# Antibody replacements against a staphylococcal HMA domain

How does an antibody hold a surface where acidic side chains, neutral amides and exposed backbone lie among small nonpolar patches? Polar groups give up water when they are covered, so they need suitable partners in return. That is the problem posed by this site on an HMA domain-containing protein from Staphylococcus.

Target sequence: MNFSEIRISELNTEEQANSLQHRLEKMIGVDEVIVELNDQLVKISFETPTNLNSIEKEIYDDGYKVLG

Starting antibody Fv: VH: EVQLVQSGAEVKKPGASVKVSCKASGYDISIDWVHWVRQAPGQGLEWIGGIRTDIGKKKYRQKFQGRVTMTADTSTSTVYMELSSLRSEDTAVYYCARLYNFWRNGRQVKVIDVWGQGTLVTVSS VL: DVQVTQSPSSLSASVGDRVTITCRSSQSLESSPGIYALSWYLHKPGKAPQLLIYENTNLASGVPDRFSGSGSGTDFTLTISSLQPEDFATYYCMQNLNGSLTFGQGTKVEIK

Predicted complex (target, then binder):
Amino acid sequence: MNFSEIRISELNTEEQANSLQHRLEKMIGVDEVIVELNDQLVKISFETPTNLNSIEKEIYDDGYKVLG
Amino acid sequence: EVQLVQSGAEVKKPGASVKVSCKASGYDISIDWVHWVRQAPGQGLEWIGGIRTDIGKKKYRQKFQGRVTMTADTSTSTVYMELSSLRSEDTAVYYCARLYNFWRNGRQVKVIDVWGQGTLVTVSS
Amino acid sequence: DVQVTQSPSSLSASVGDRVTITCRSSQSLESSPGIYALSWYLHKPGKAPQLLIYENTNLASGVPDRFSGSGSGTDFTLTISSLQPEDFATYYCMQNLNGSLTFGQGTKVEIK
Repeated sequence: MNFSEIRISELNTEEQANSLQHRLEKMIGVDEVIVELNDQLVKISFETPTNLNSIEKEIYDDGYKVLG
Repeated sequence: EVQLVQSGAEVKKPGASVKVSCKASGYDISIDWVHWVRQAPGQGLEWIGGIRTDIGKKKYRQKFQGRVTMTADTSTSTVYMELSSLRSEDTAVYYCARLYNFWRNGRQVKVIDVWGQGTLVTVSS
Repeated sequence: DVQVTQSPSSLSASVGDRVTITCRSSQSLESSPGIYALSWYLHKPGKAPQLLIYENTNLASGVPDRFSGSGSGTDFTLTISSLQPEDFATYYCMQNLNGSLTFGQGTKVEIK
């Protein structure tokens, strides 16, 4: 089980966060997703086949950018 | 009003299976986890596992892996827990309970707030 | 494996007494800074468990303010400031840090 905290840009509303959370929660291997809107932060636990690259791709595909 | 209503009491023999239902009203049961928890006589509360239908996921406590199956029927807003190879120590009141996810001060909060009334399952030889 | 242990296992009290129950976890329950994944439940025979406190300090809807939660890290306390007749029950702490649930063994509060 792996854990990452990912800061992203332009995550400003609860509706956006709920949508992103649901999108990530559907990924095979994702266990838990928690969004902290005030910090624009996604906390995610996951295992194979999901990895950090696939998570970041989903975030970009949903219209957000990962902040380094 | 959010409610979880469970099926009635069951009496089973060792080696049999039991399937308990949990029907939701006042919310969509498929959108969040529904957990199952039991209490054996004289014992505390024990988590069995959960199901979340909207994302097709299930989670079972290791102790029950291989004996428990959780399913859902979204058309009737009902989830089921089936426990097989019953033993006398499986005698307990079985509860379903929902996870409720809401926003507070810009942060998601996850809480188990509404429970079913419980279903007594008695396993006797 | 996150374990939680309650103390005491039982106590006797009178209406109007201040009651405290403790819960200790095998690891920190901090999910975010200052936020703890710990809940308290009231349970009576023949009834569904009732949520009292979530995230250690937040009162659930409809729960009287004589109930309060405190503590941090691994050590948590439920306080009933003035025990009422309906408060004689078994109390459980529960952790849900990573989506798996663990309950304390329970504390039975009996009428003296």

All the complexes here are modeled, and every outcome is a prediction rather than a measurement. Numbering is sequential along each chain. Antibody residues are marked heavy or light, and all others belong to the target. Each design is made from the best design so far and compared with it.

1. What does heavy Q108->T do in CDR-H3, where the glutamine hydrogen-bonds to target Q21 and the backbone of V35? The design scores below the start. The model cannot place it reliably on the target, perhaps because threonine lacks glutamine's reach.

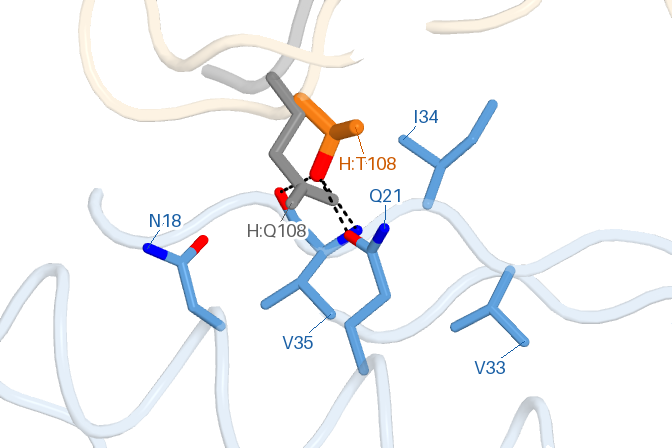
Heavy Q108->T, with the old side chain gray, the new one orange, and target residues including N18, Q21 and V35 blue. The close-ups each come from a single predicted structure, whose polar contacts are dashed; the discussion ignores those that don't recur across predictions.

2. Heavy L99, in CDR-H3, has no consistent target contact, so what comes of heavy L99->Y? This design is expected to be a far stronger binder, and the replacement is kept. The tyrosine hydrogen-bonds to target E32, while heavy I55, heavy Q108 and heavy K110 gain packing against H22, V35 and E32 respectively. Its hydroxyl probably supplies a partner for the carboxylate that leucine cannot.

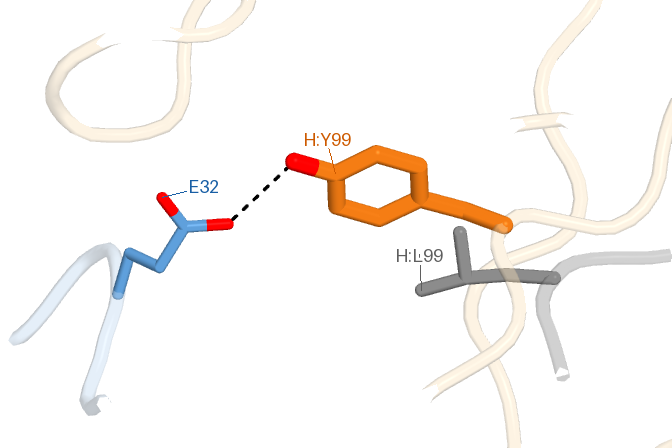
Heavy L99->Y beside target E32.

3. With heavy Y99 present, heavy Q108 hydrogen-bonds to target N18, Q21 and the V35 backbone, and rests against V35. How does heavy Q108->T fare now? It scores far below the best design so far. Threonine keeps the Q21 and backbone bonds and touches I34, but seems too short to reach N18. Contacts with H22 and E32 also disappear elsewhere.

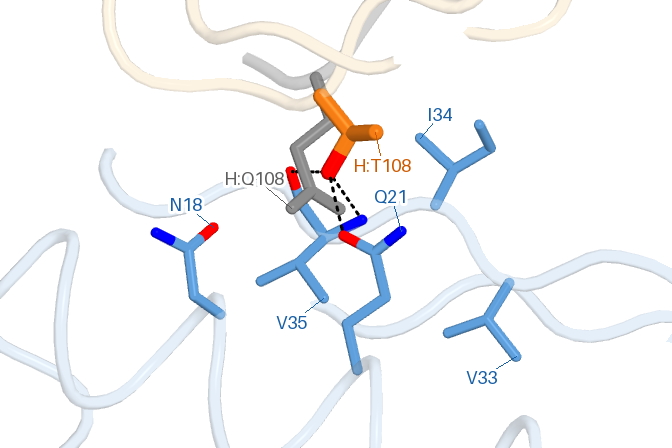
Heavy Q108->T near target N18, Q21, I34 and V35.

4. What if heavy Q108->R puts a longer side chain among the same partners, N18, Q21 and V35? By the model, the design is far less likely to bind. No dependable pose emerges; arginine may be too bulky for the space between helix and strand.

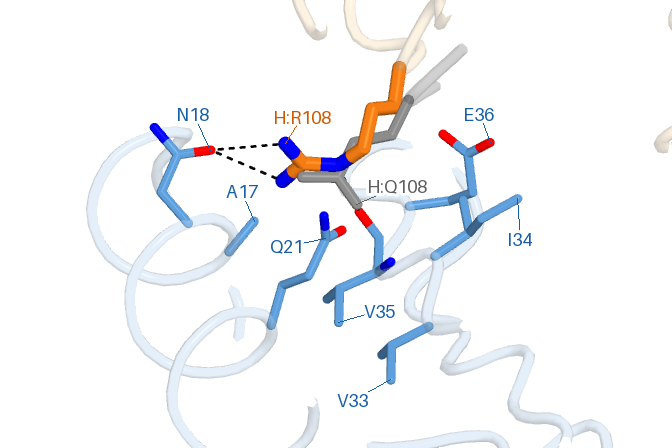
Heavy Q108->R among target residues including N18, Q21 and V35.

5. Heavy W103, in CDR-H3, lies against target E14, A17, V35 and L37 and hydrogen-bonds to N18. What follows from heavy W103->I? The result is far inferior by the score, and its placement is uncertain. Isoleucine is nonpolar but has neither the broad ring nor its NH, which may explain the drop.

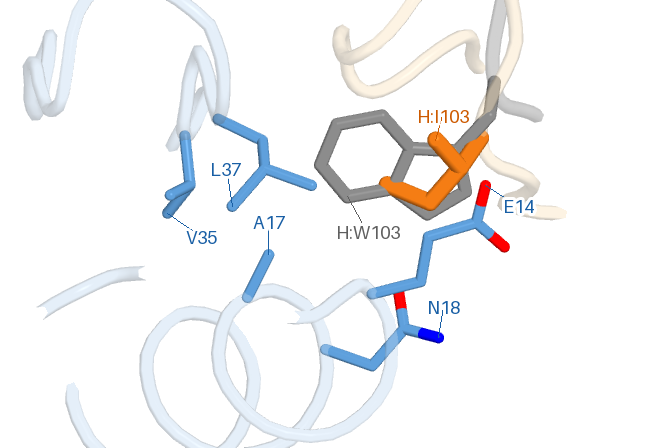
Heavy W103->I with target E14, A17, N18, V35 and L37.

6. How does light N96->Y affect CDR-L3, where the asparagine only grazes target E32? A far weaker binder is expected. The tyrosine makes no lasting target contact, so the contacts leave this large loss unexplained.

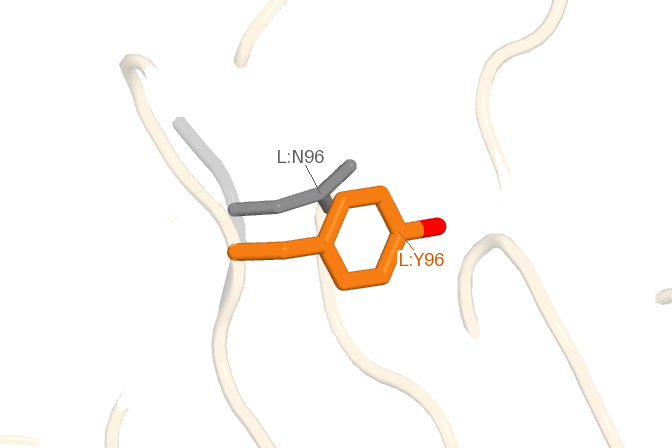
Light N96->Y, with no target residue close enough to draw.

7. Heavy R107, in CDR-H3, rests against target E36; what happens with heavy R107->H? The design scores far below the best design so far. Histidine only brushes V35 and E36. Heavy I55 also loses H22, and the hydrogen bonds from heavy Y99 to E32 and heavy N101 to Q21 vanish. A shorter, mostly neutral ring may seat the loop differently beside this acidic residue.

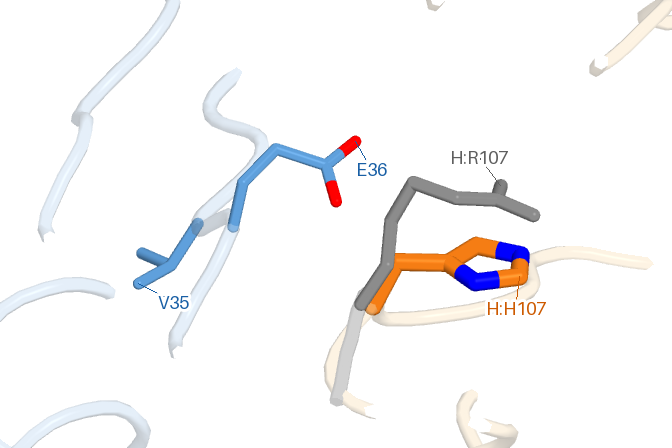
Heavy R107->H beside target V35 and E36.

8. What does heavy W103->K do where the indole covers target E14, A17, V35 and L37 and bonds to N18? It makes binding far less likely, by the model, which settles on no clear pose. Lysine could in principle pair with E14, but its thin chain is probably poor cover for the nonpolar patch.

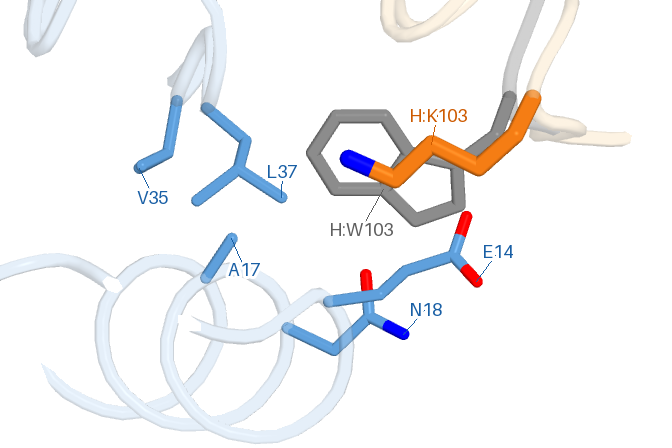
Heavy W103->K with target E14, A17, N18, V35 and L37.

9. And heavy W103->Y, which offers that same patch and N18 a different polar aromatic? This design is far inferior by the score and has no trustworthy pose. Tyrosine's hydroxyl points differently from the indole NH and may fit badly here.

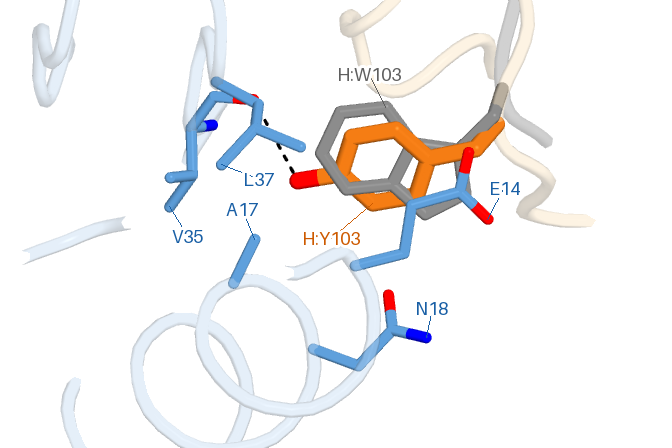
Heavy W103->Y with target E14, A17, N18, V35 and L37.

10. Light L101, in CDR-L3, has no persistent target contact. What is the effect of light L101->K? The design scores above the best design so far and takes its place. Lysine has no steady partner in this model either, while heavy Y99 gains packing against E32 and heavy K110 loses its bond to the V33 backbone. Positive charge near an acidic surface may help, though direct contacts do not establish this.

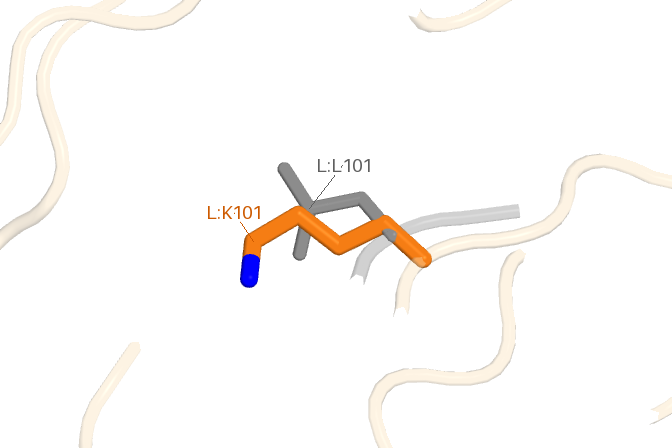
Light L101->K, with no target residue near enough to show.

11. Heavy I55, in CDR-H2, nestles against target H22, E25 and K26. How does heavy I55->D compare? It is expected to be a far weaker binder. Aspartate forms a salt bridge with K26, but the isoleucine's packing goes, as do bonds from heavy D54 to H22 and heavy K57 to the M27 backbone. Gains elsewhere apparently cannot offset these losses and a negative charge near E25.

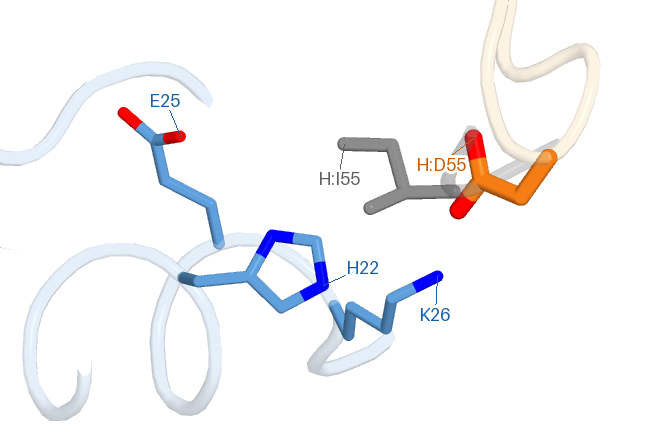
Heavy I55->D beside target H22, E25 and K26.

12. What about heavy W103->F, where tryptophan touches target E14, A17, N18, V35 and L37 and hydrogen-bonds to N18? The design scores below the best design so far. Phenylalanine still covers E14, A17 and L37 but misses N18 and V35, suggesting that a smaller ring does only part of the job.

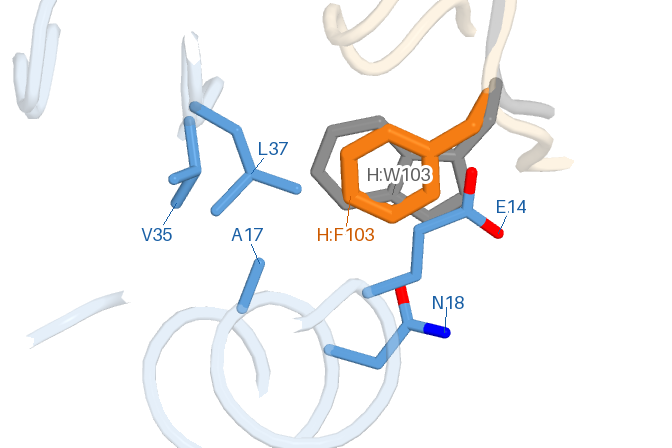
Heavy W103->F with target E14, A17, N18, V35 and L37.

13. Heavy R52, in CDR-H2, forms a salt bridge with target E25; where does heavy R52->H leave the design? It is less likely to bind, by the model. Histidine scarcely reaches E25, presumably lacking the length and steady charge for that pairing.

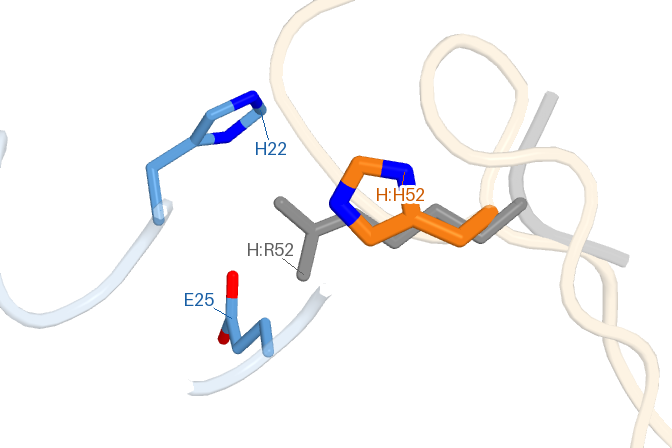
Heavy R52->H near target H22 and E25.

14. Does heavy R107->K change matters where arginine leans on target E36? The score is about the same, and arginine stays. Lysine lies against E36 too. Taken with histidine's result, this suggests that a long, positive side chain suits the position.

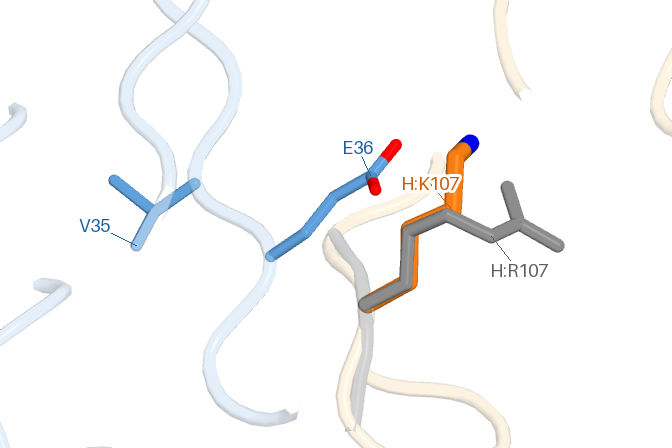
Heavy R107->K beside target V35 and E36.

15. Light N98, in CDR-L3, touches target F3 and bonds through its own backbone to S45. What does light N98->S bring? The design is roughly level by the score and is not kept. Serine gives up those contacts and only skims D31 and E32. Heavy K110 trades packing for a salt bridge at E32 and regains the V33 backbone, which may compensate.

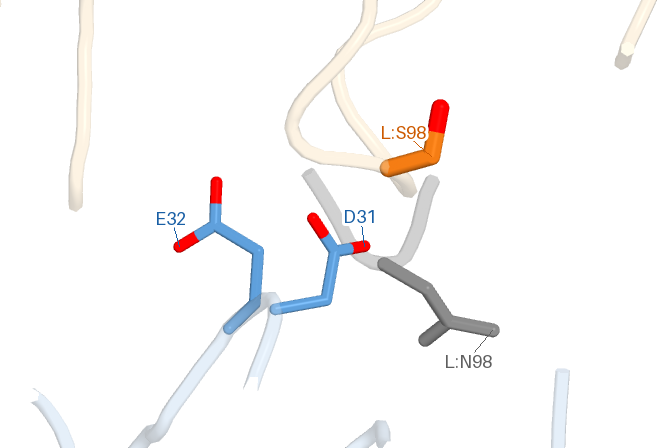
Light N98->S near target D31 and E32, with the old binder laid onto the new pose.

16. How does light N98->T fare in place of the same asparagine, with its contacts to F3 and S45? It is superior by the score and is carried forward. Threonine keeps the F3 contact, light L97 joins it there, and heavy K110 makes the same gains as with serine. Threonine's extra methyl group may preserve the packing that serine loses.

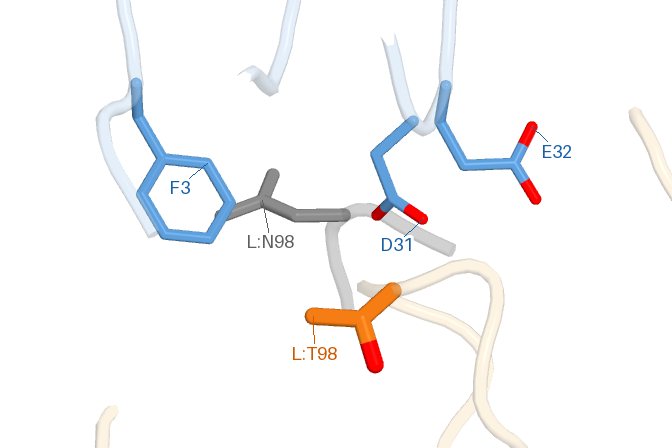
Light N98->T near target F3, D31 and E32, with the old binder laid onto the new pose.

17. Heavy Q108 now lies against target Q21 and V35 and bonds to N18, Q21 and the V35 backbone. What results from heavy Q108->I? A weaker binder is expected. Isoleucine retains Q21 packing and the backbone pairing with V35, but makes no side-chain hydrogen bonds, and heavy N101 loses its bond to Q21. The missing amide is the likely cause.

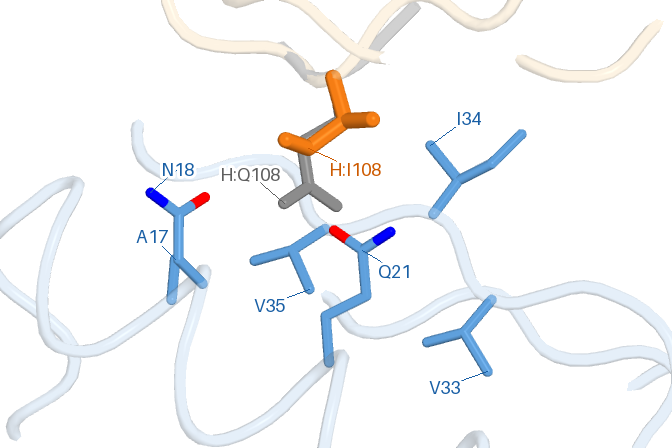
Heavy Q108->I among target residues including N18, Q21 and V35.

18. Heavy Y99 both touches and hydrogen-bonds to target E32, so what does heavy Y99->N do? The design scores far below the best design so far. Asparagine holds no stable target contact, and heavy Q108 loses its packing against Q21. Polarity alone seems insufficient without tyrosine's reach.

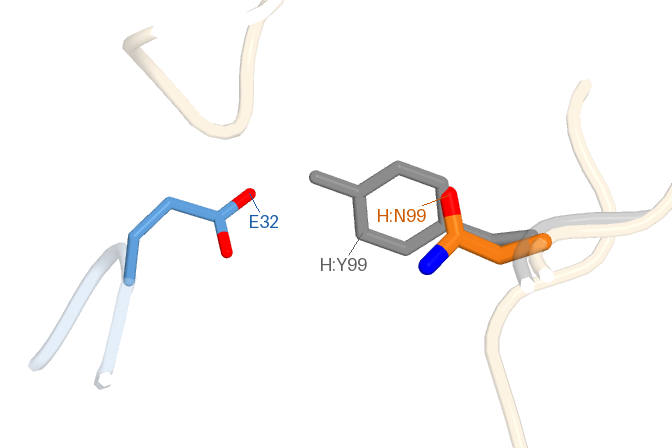
Heavy Y99->N beside target E32.

The best design overall carries heavy L99->Y, light L101->K and light N98->T. It scores far above the start, and its interface is predicted with confidence.

Final antibody Fv: VH: EVQLVQSGAEVKKPGASVKVSCKASGYDISIDWVHWVRQAPGQGLEWIGGIRTDIGKKKYRQKFQGRVTMTADTSTSTVYMELSSLRSEDTAVYYCARYYNFWRNGRQVKVIDVWGQGTLVTVSS VL: DVQVTQSPSSLSASVGDRVTITCRSSQSLESSPGIYALSWYLHKPGKAPQLLIYENTNLASGVPDRFSGSGSGTDFTLTISSLQPEDFATYYCMQNLTGSKTFGQGTKVEIK

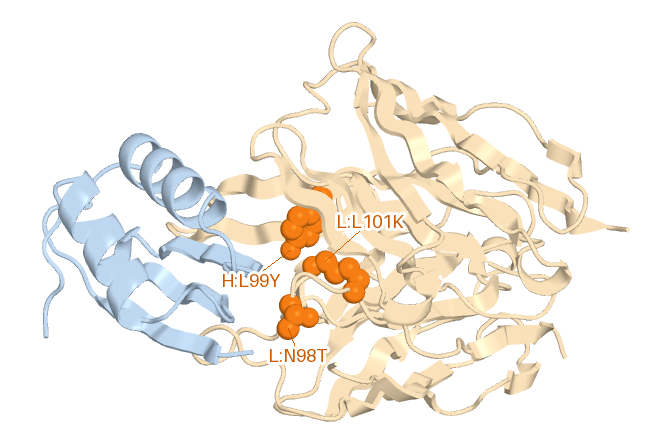
The final complex, with the target pale blue, the binder pale orange and the side chains that differ from the start as orange spheres.

Against this target, the predictions favor a CDR-H3 that pairs with the backbone at V35 and L37 while reaching the neighboring helix. Heavy W103 supplies a broad ring and a bond to N18, and heavy Q108 supplies an amide linking helix and strand. Every replacement tried at either position scores lower. Heavy position 99 favors tyrosine, which reaches E32, and heavy position 107 accepts arginine or lysine against E36.

Around that loop, the predictions favor positive partners for the target's acids. In the final model, heavy R52 pairs with E25, heavy K59 with D31, heavy K110 with E25 and E32, and light K101 now with E32. They also favor packing by heavy I55 against the helix and by light T98 against F3. They argue against an acid at heavy position 55, histidine in place of either arginine tested, and tyrosine at light position 96.